Substitutions in a minibinder against GTP pyrophosphokinase rsh

The target was the bacterial GTP pyrophosphokinase rsh: MWSRDLYAKTLMFAAERHKDQKMKDKNVSYIVHLSLVAMELINLFATVKGFDEDYAIQTALLHDVIEDTDAQYSEVEKHFGGKIADGVLALTKDYSLPKEAQMKDSVARILKQPREISLVKMSDRISNLNPPPVSWDKEKIKNYYEETIFIYDSLHRADETMAQRLREKTESYKRFL

The starting binder was: NAARALIEARMRAIEREMAAVRKMVRAVQRRIRRLAASGRHNSPEYRRLEERHMALMRILRRLEKELDDVEDQ

Modelled complex:
């Protein structure tokens, strides 16, 4: 059973680091996105057992802290330990690569982590498969859909129930093509 | 038209800046690998290089988002 106290500690840390960040094209704090990603995992863990639930949930709450803020690996490691910091780092894109190579690289690093990190990535994508931003053209929507297929193909073996949820969201997303 | 040409010129300028920053990232990465190979990954120089590496990555992320925003105009 996941810890409410670890959740609260981790959410507070993430909220502080993301305090000035909004969700894209919305006047809504970024912590809403982080909470939605964690909620996908919490819902999964109500019926699926055998995972380190605290590890998955804490990593989900922290998954963008290195990418979107000035927090460094060493700060995450100090507060949450090396296992979580490694997971967050694997979920962080390498922007020195060409854009088209970044997700392939990130997915390869995720696959070297415990399978909970694959769950975090799938949960993150699930939470983002909402109606696309109004600013996106059809090419961007198609690219996002194709990237989602790549994520599914790469990570679905981590858990069948999470994979089914991602598949359903991906199929629904086709109506925007 | 003049508006489209201006947008394209801005995109090319951002892309050139990204290329320059990527070159700096590769140089920093080489120095980090050399220090690690010599057993100096606990040194102050190694820590400063890691900080520089992450700062350059944040610059690349910002430039990539700026390029995306310009494309959407």
């Amino acid at each position: 059973m996941w810890s409410r106290d670890l959740y609260a500690k981790t959410l507070m840390f993430a909220a502080e680091r993301h305090k000035d960040q909004k969700m894209k094209d919305k006047n809504v704090s970024y912590i809403v996105h982080l909470s939605l990603v964690a909620m996908e995992l919490i819902n999964l863990f109500a019926t699926v057992k055998g995972f380190d639930e605290d590890y998955a949930i804490q990593t989900a709450l922290l998954h963008d802290v290195i990418e979107d803020t000035d927090a460094q690996y060493s700060e995450v490691e100090k507060h949450f330990g090396g296992k979580i910091a490694d997971g967050v780092l694997a979920l962080t894109k390498d922007y020195s690569l060409p854009k088209e190579a970044q997700m392939k690289d990130s997915v390869a690093r995720i696959l070297k982590q415990p399978r909970e990190i694959s769950l975090v990535k799938m949960s993150d994508r699930i939470s983002n498969l909402n109606p696309p931003p109004v600013s996106w053209d059809k090419e961007k929507i198609k690219n996002y859909y194709e990237e989602t297929i790549f994520i599914y193909d790469s990570l679905h073996r981590a858990d069948e129930t999470m994979a089914q949820r991602l598949r359903e969201k991906t199929e629904s997303y086709k109506r925007f093509l | 038209n003049a508006a489209r040409a201006l947008i394209e010129a801005r995109m090319r300028a951002i892309e050139r800046e990204m290329a320059a920053v990527r070159k700096m990232v590769r140089a920093v990465q080489r120095r980090i690998r050399r220090l690690a190979a010599s057993g100096r990954h606990n040194s102050p120089e190694y820590r400063r290089l890691e900080e520089r590496h992450m700062a350059l990555m944040r610059i690349l992320r910002r430039l990539e988002k700026e390029l995306d925003d310009v494309e959407d105009q």

Every structure and effect described here was predicted, and no binding measurements were involved.

The first candidate combined Met57Asn and Arg61Lys in the binder's second helix, and predicted affinity was much higher. Met57 had rested against the target's Tyr95 and Ser96, whereas Asn57 hydrogen-bonded to the backbone of Lys93 and Tyr95. Lys61 kept arginine's salt bridge to target Asp68 and traded a backbone bond to Glu67 for another bridge. Either improvement in polar pairing could have helped. This became the parent.

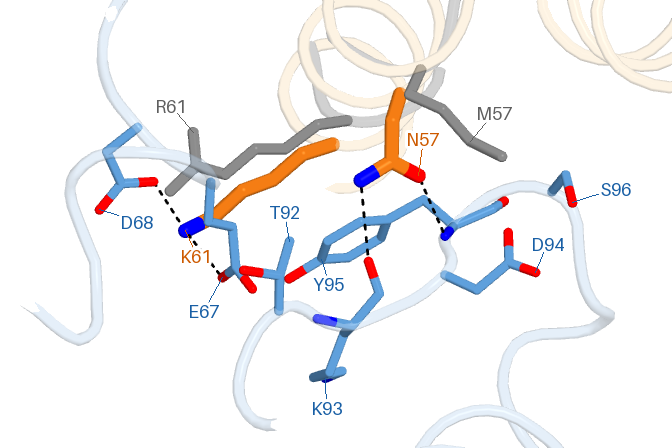
Met57Asn and Arg61Lys near target Glu67, Asp68, Lys93 and Tyr95, with old side chains gray, new ones orange and target residues blue. Dashes in these pictures mark polar contacts in a single prediction; a bond that most other predictions lack is treated as absent in the text.

With Asn57Asp and Lys65Gln, also in the second helix, the modelled interaction got far weaker. Aspartate lacks the amide hydrogen that asparagine can donate, and it lost the backbone bonds while bringing negative charge near the target's Asp94. That probably outweighed any relief from removing the binder's Lys65 from beside target Lys24.

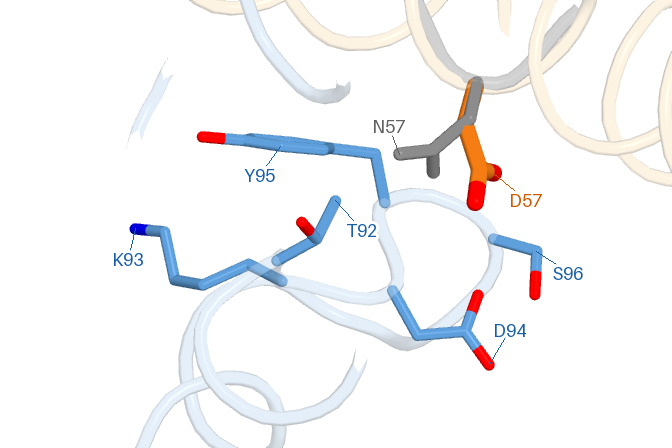
Asn57Asp beside target Lys93, Asp94 and Tyr95.

Asn57Gln with Lys61Gln was predicted to be damaging. The longer amide at 57 bonded to the target's Asp94 and still reached the Tyr95 backbone, but missed Lys93. Neutral Gln61 offered target Asp68 a hydrogen bond in place of the acidic patch's salt bridges. Both reach and charge may have mattered.

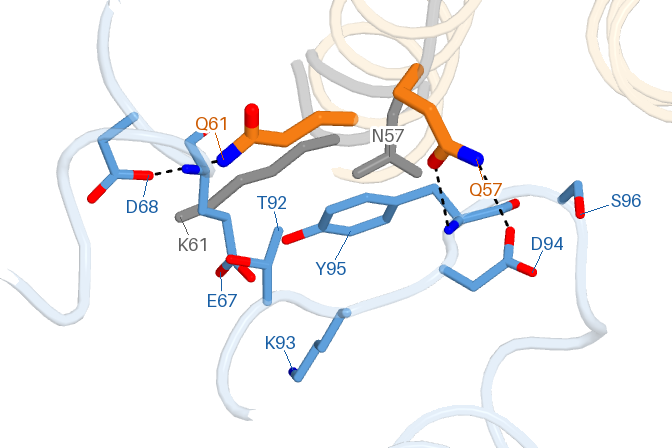
Asn57Gln and Lys61Gln with target Glu67, Asp68 and Lys93 to Tyr95.

Glu51Tyr and Asp72Tyr, toward opposite ends of the second helix, were predicted to be tolerated, with little net change. Tyr51 touched the target's Gln72 as glutamate had. Tyr72 lay against target Asp137, removing a repulsion but giving up a salt bridge to Lys140, which the binder's Asp68 picked up. These effects may have cancelled, and the parent stayed.

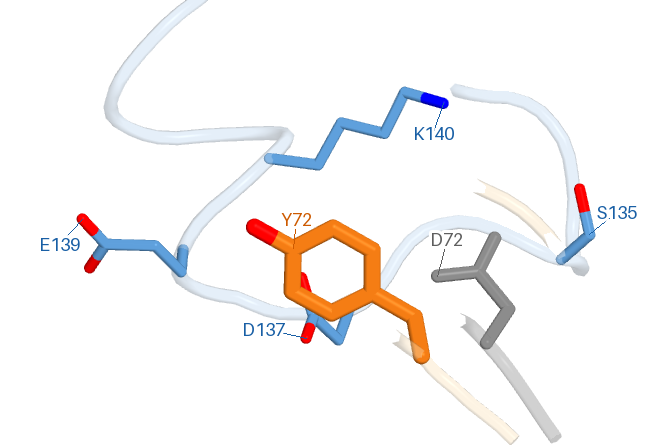
Asp72Tyr near target Asp137 and Lys140.

For Glu51His with Asn57Ile, the predicted effect was negative. His51 found no lasting partner, and Ile57 touched the target's Tyr95 with a side chain incapable of hydrogen bonding. The binder shifted, gaining some contacts through its first helix while losing others, including those with target Ile66 and from Arg58 to target Glu67. Asn57 may have been helping to hold it in register.

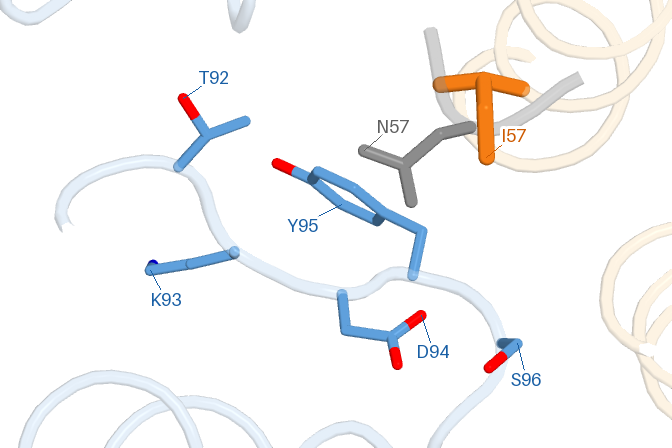
Asn57Ile beside target Lys93 and Tyr95.

Glu64Gln and Asp72Leu gave a predicted gain. Gln64, in the second helix, preserved glutamate's contacts with target Tyr95 and Lys99 and its hydrogen bond to Gln102. Leu72 lay against Trp136 and Asp137, replacing a repulsion with a greasy contact, while the binder's Asp68 took over the bridge to Lys140. Reaching the tryptophan, which Tyr72 had not done, was a plausible advantage, though neither substitution was tested alone. Both were carried forward.

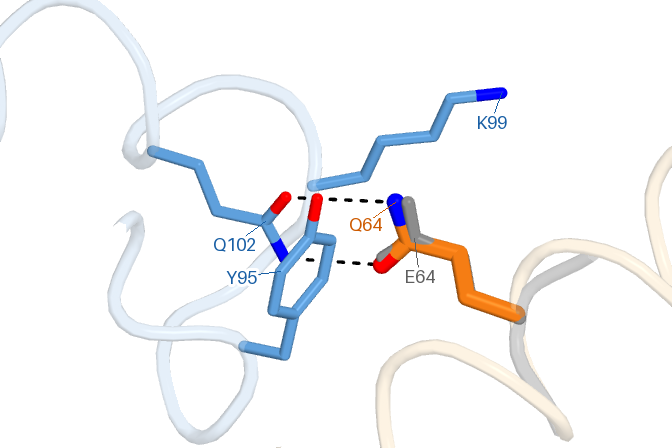
Glu64Gln with target Tyr95, Lys99 and Gln102.

Asn57Met and Gln64Glu restored two starting residues, and predicted affinity was much lower. Glu64 made the same contacts as glutamine. Met57 spread along the target's Asp94, Tyr95 and Ser96 without bonding to their backbone, and the binder's Arg58 lost its bond to the Ile66 backbone. The contacts pointed to position 57 as the likelier cause.

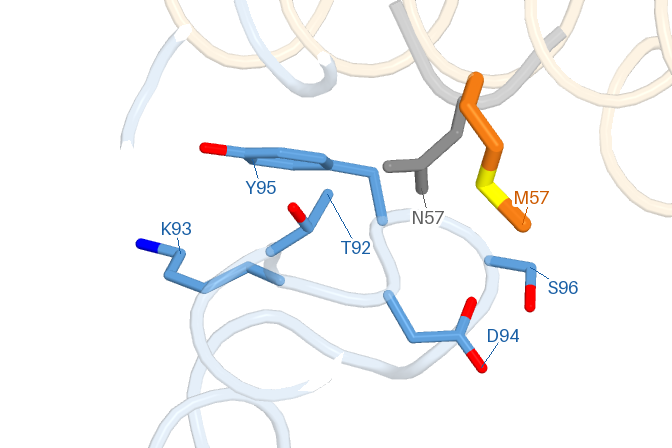
Asn57Met alongside target Asp94, Tyr95 and Ser96.

A large predicted loss followed Gln29His, in the first helix, and Gln64Arg. Position 29 only grazed the target's Asp94 and Ser96 with either side chain. Arg64, however, surrendered the bond to Gln102 and set a positive charge beside target Lys99, whose bridge to the binder's Asp68 disappeared. Repulsion was the likely explanation.

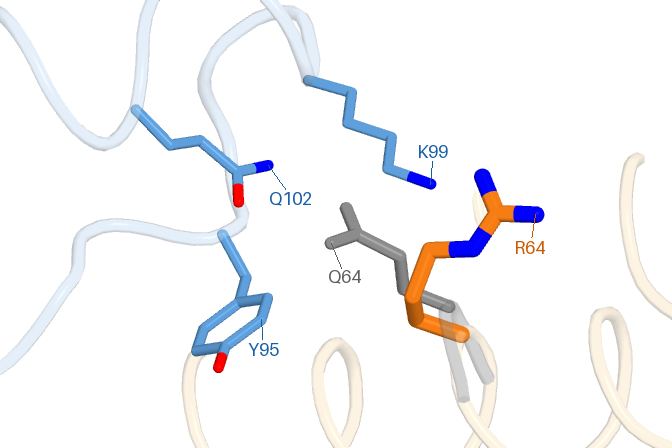
Gln64Arg near target Lys99 and Gln102.

Met54Leu with Leu60Tyr, both in the second helix, was predicted to be severely damaging. Met54 had leaned on the target's Ile66, and Leu60 on Tyr95 and Ser96. The candidate could not be placed reliably, so there were no new contacts to read. A branched leucine or a bulky ring might have fitted these spots poorly.

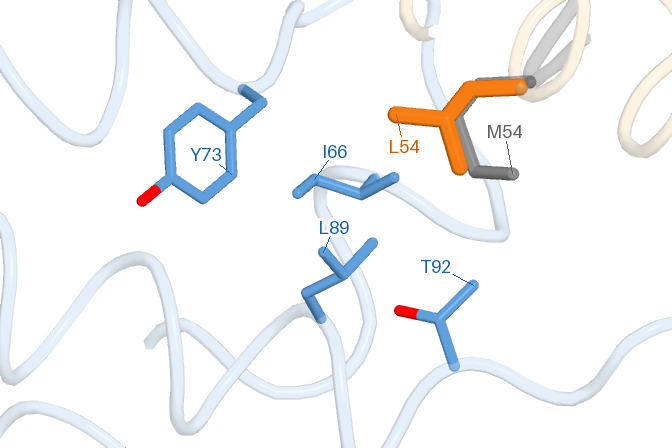
Met54Leu near target Ile66 and Thr92.

The modelled interaction also got far weaker with Arg22Lys and Asn57Arg, and the binding position became uncertain. From the first helix, Arg22 had bonded to the backbone of target Tyr95, Ser96 and Leu97, a spread that lysine's single amino group would struggle to match. Arginine at 57 was perhaps too long for asparagine's place. Both of the binder's backbone holds on this loop had changed together.

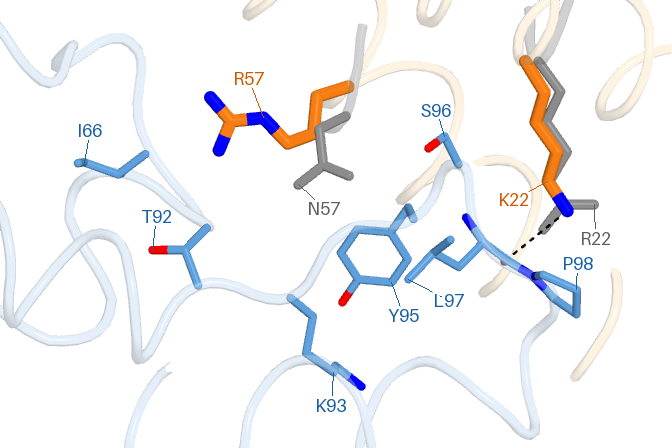
Arg22Lys and Asn57Arg around target Lys93, Tyr95, Ser96 and Leu97.

Arg22Glu and Val25Phe, both in the first helix, had a negative predicted effect. Glutamate cannot donate hydrogen bonds to backbone carbonyls, and Glu22 merely brushed the target's Ser96. Phe25 touched Ser96 just as valine had, so its extra bulk apparently offered no compensation.

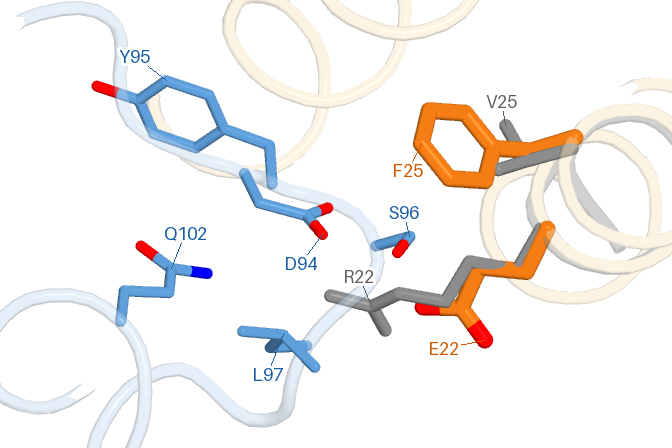
Arg22Glu and Val25Phe by target Tyr95, Ser96 and Leu97.

Predicted affinity was lower with Arg22Thr and Arg58Asn. Short Thr22 made none of arginine's backbone bonds. In the second helix, Asn58 retained the bonds to the backbone of target Ile66 and Thr69, but no longer lay along Glu67, Asp68 and Thr69. Length seemed useful at both positions.

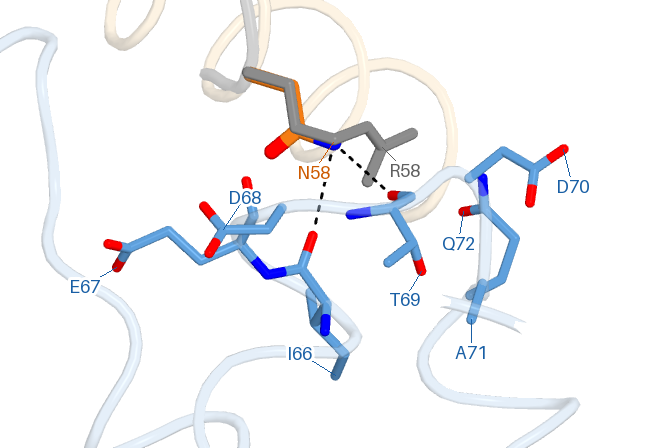
Arg58Asn beside the target loop from Ile66 to Asp70.

Arg58Gly with Asp68Asn brought a large predicted loss, and no dependable arrangement of the complex emerged. Glycine removed the side chain that had followed the target's acidic loop, and it also tends to loosen helices. Asparagine removed the charge that had paired the binder's position 68 with target Lys99 and Lys140. Either could have been responsible.

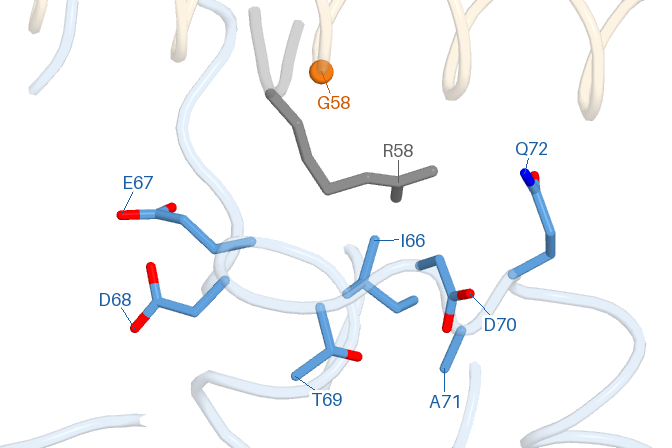
Arg58Gly next to target Ile66, Glu67, Asp68 and Thr69.

For Glu51Asn and Leu60Trp, the predicted effect was strongly negative. Glu51 had touched the target's Gln72 and Leu60 its Tyr95 and Ser96, but the new contacts could not be established. Since tyrosine at 60 had accompanied the same uncertainty, limited room for an aromatic ring was a reasonable inference.

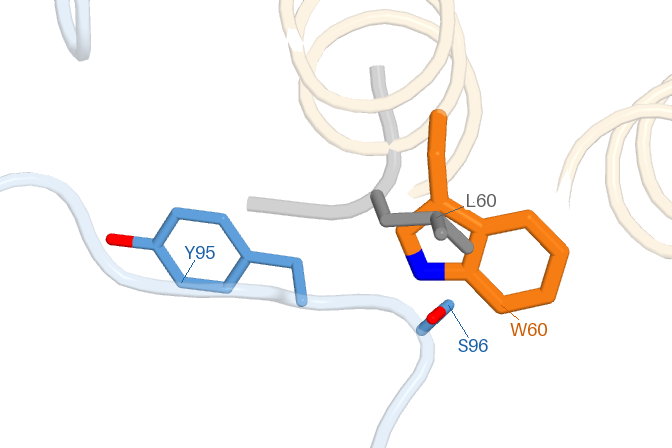
Leu60Trp by target Tyr95 and Ser96.

Arg58Tyr and Leu72His made the modelled interaction weaker. Tyr58 touched target Asp68 and Thr69 but lost arginine's backbone bonds and positive charge. His72 bonded to Asp137 and touched Lys140, but left Trp136, and the binder's Asp68 lost its bridge to Lys140. The new hydrogen bond apparently did not repay those losses.

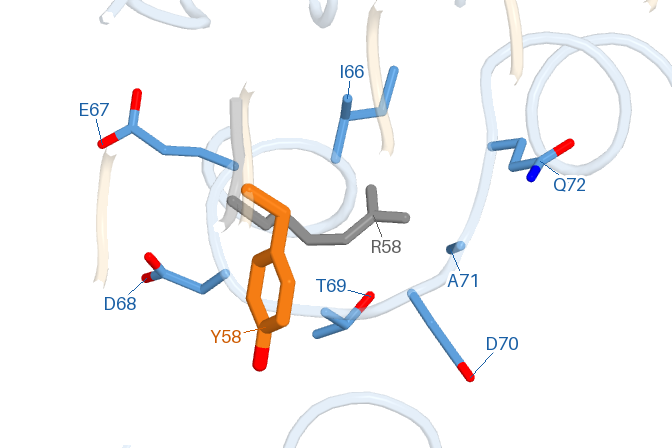
Arg58Tyr near target Ile66, Asp68 and Thr69.

Glu51Arg with Asp68Glu was predicted to be advantageous. Arg51 still touched the target's Gln72, and Glu68 still bridged to Lys99 and Lys140, while the binder's Arg58 lost its bond to the Ile66 backbone. The contacts did not explain the gain, although glutamate generally suits a helix better than aspartate. Both substitutions were kept.

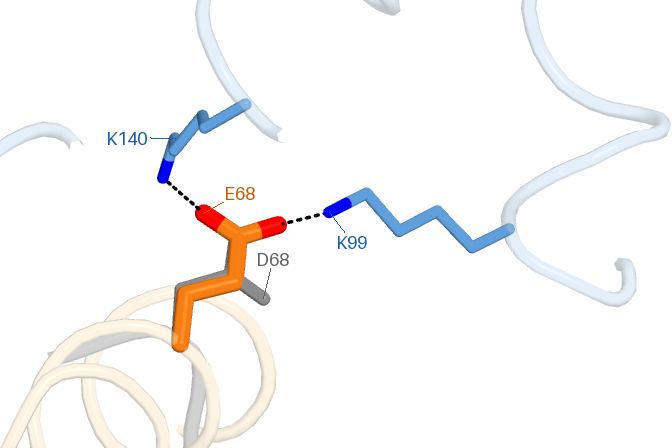
Asp68Glu with target Lys99 and Lys140.

That candidate was the best overall, with a confidently modelled interface and much higher predicted affinity than the start. It carried Glu51Arg, Met57Asn, Arg61Lys, Glu64Gln, Asp68Glu and Asp72Leu.

Its sequence was: NAARALIEARMRAIEREMAAVRKMVRAVQRRIRRLAASGRHNSPEYRRLERRHMALNRILKRLQKELEDVELQ

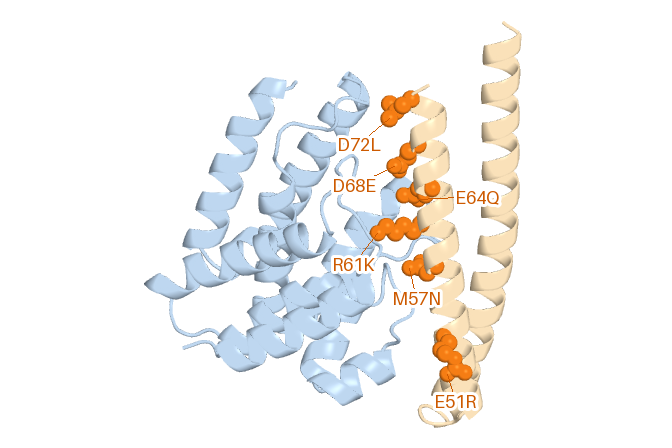
The final complex, with the target pale blue, the binder pale orange and the side chains that differ from the start as orange spheres.

Because substitutions came in pairs, the preferences at individual positions remained inferences. Above all, the predictions favored hydrogen-bonding side chains of the appropriate length against the backbone of the target loop from Lys93 to Leu97, supplied by the binder's Arg22 and Asn57. Val25 and Leu60 gave compact nonpolar contact beside that loop, and Met54 covered target Ile66.

They also favored matched charges. The binder's Arg58 and Lys61 faced the acidic loop around target Glu67 and Asp68, its Glu68 paired with Lys99 and Lys140, and its Asp69 met Lys24. Gln64 bonded to target Gln102, Leu72 provided a nonpolar surface for Trp136, and Arg51 lay against Gln72.

The choices the predictions disfavored were replacing Arg22, Asn57 or Arg58, putting aromatic bulk at 60, neutralizing 61 or 68, and bringing like charges together, particularly an acid at 57 near the target's Asp94 or a base at 64 near its Lys99.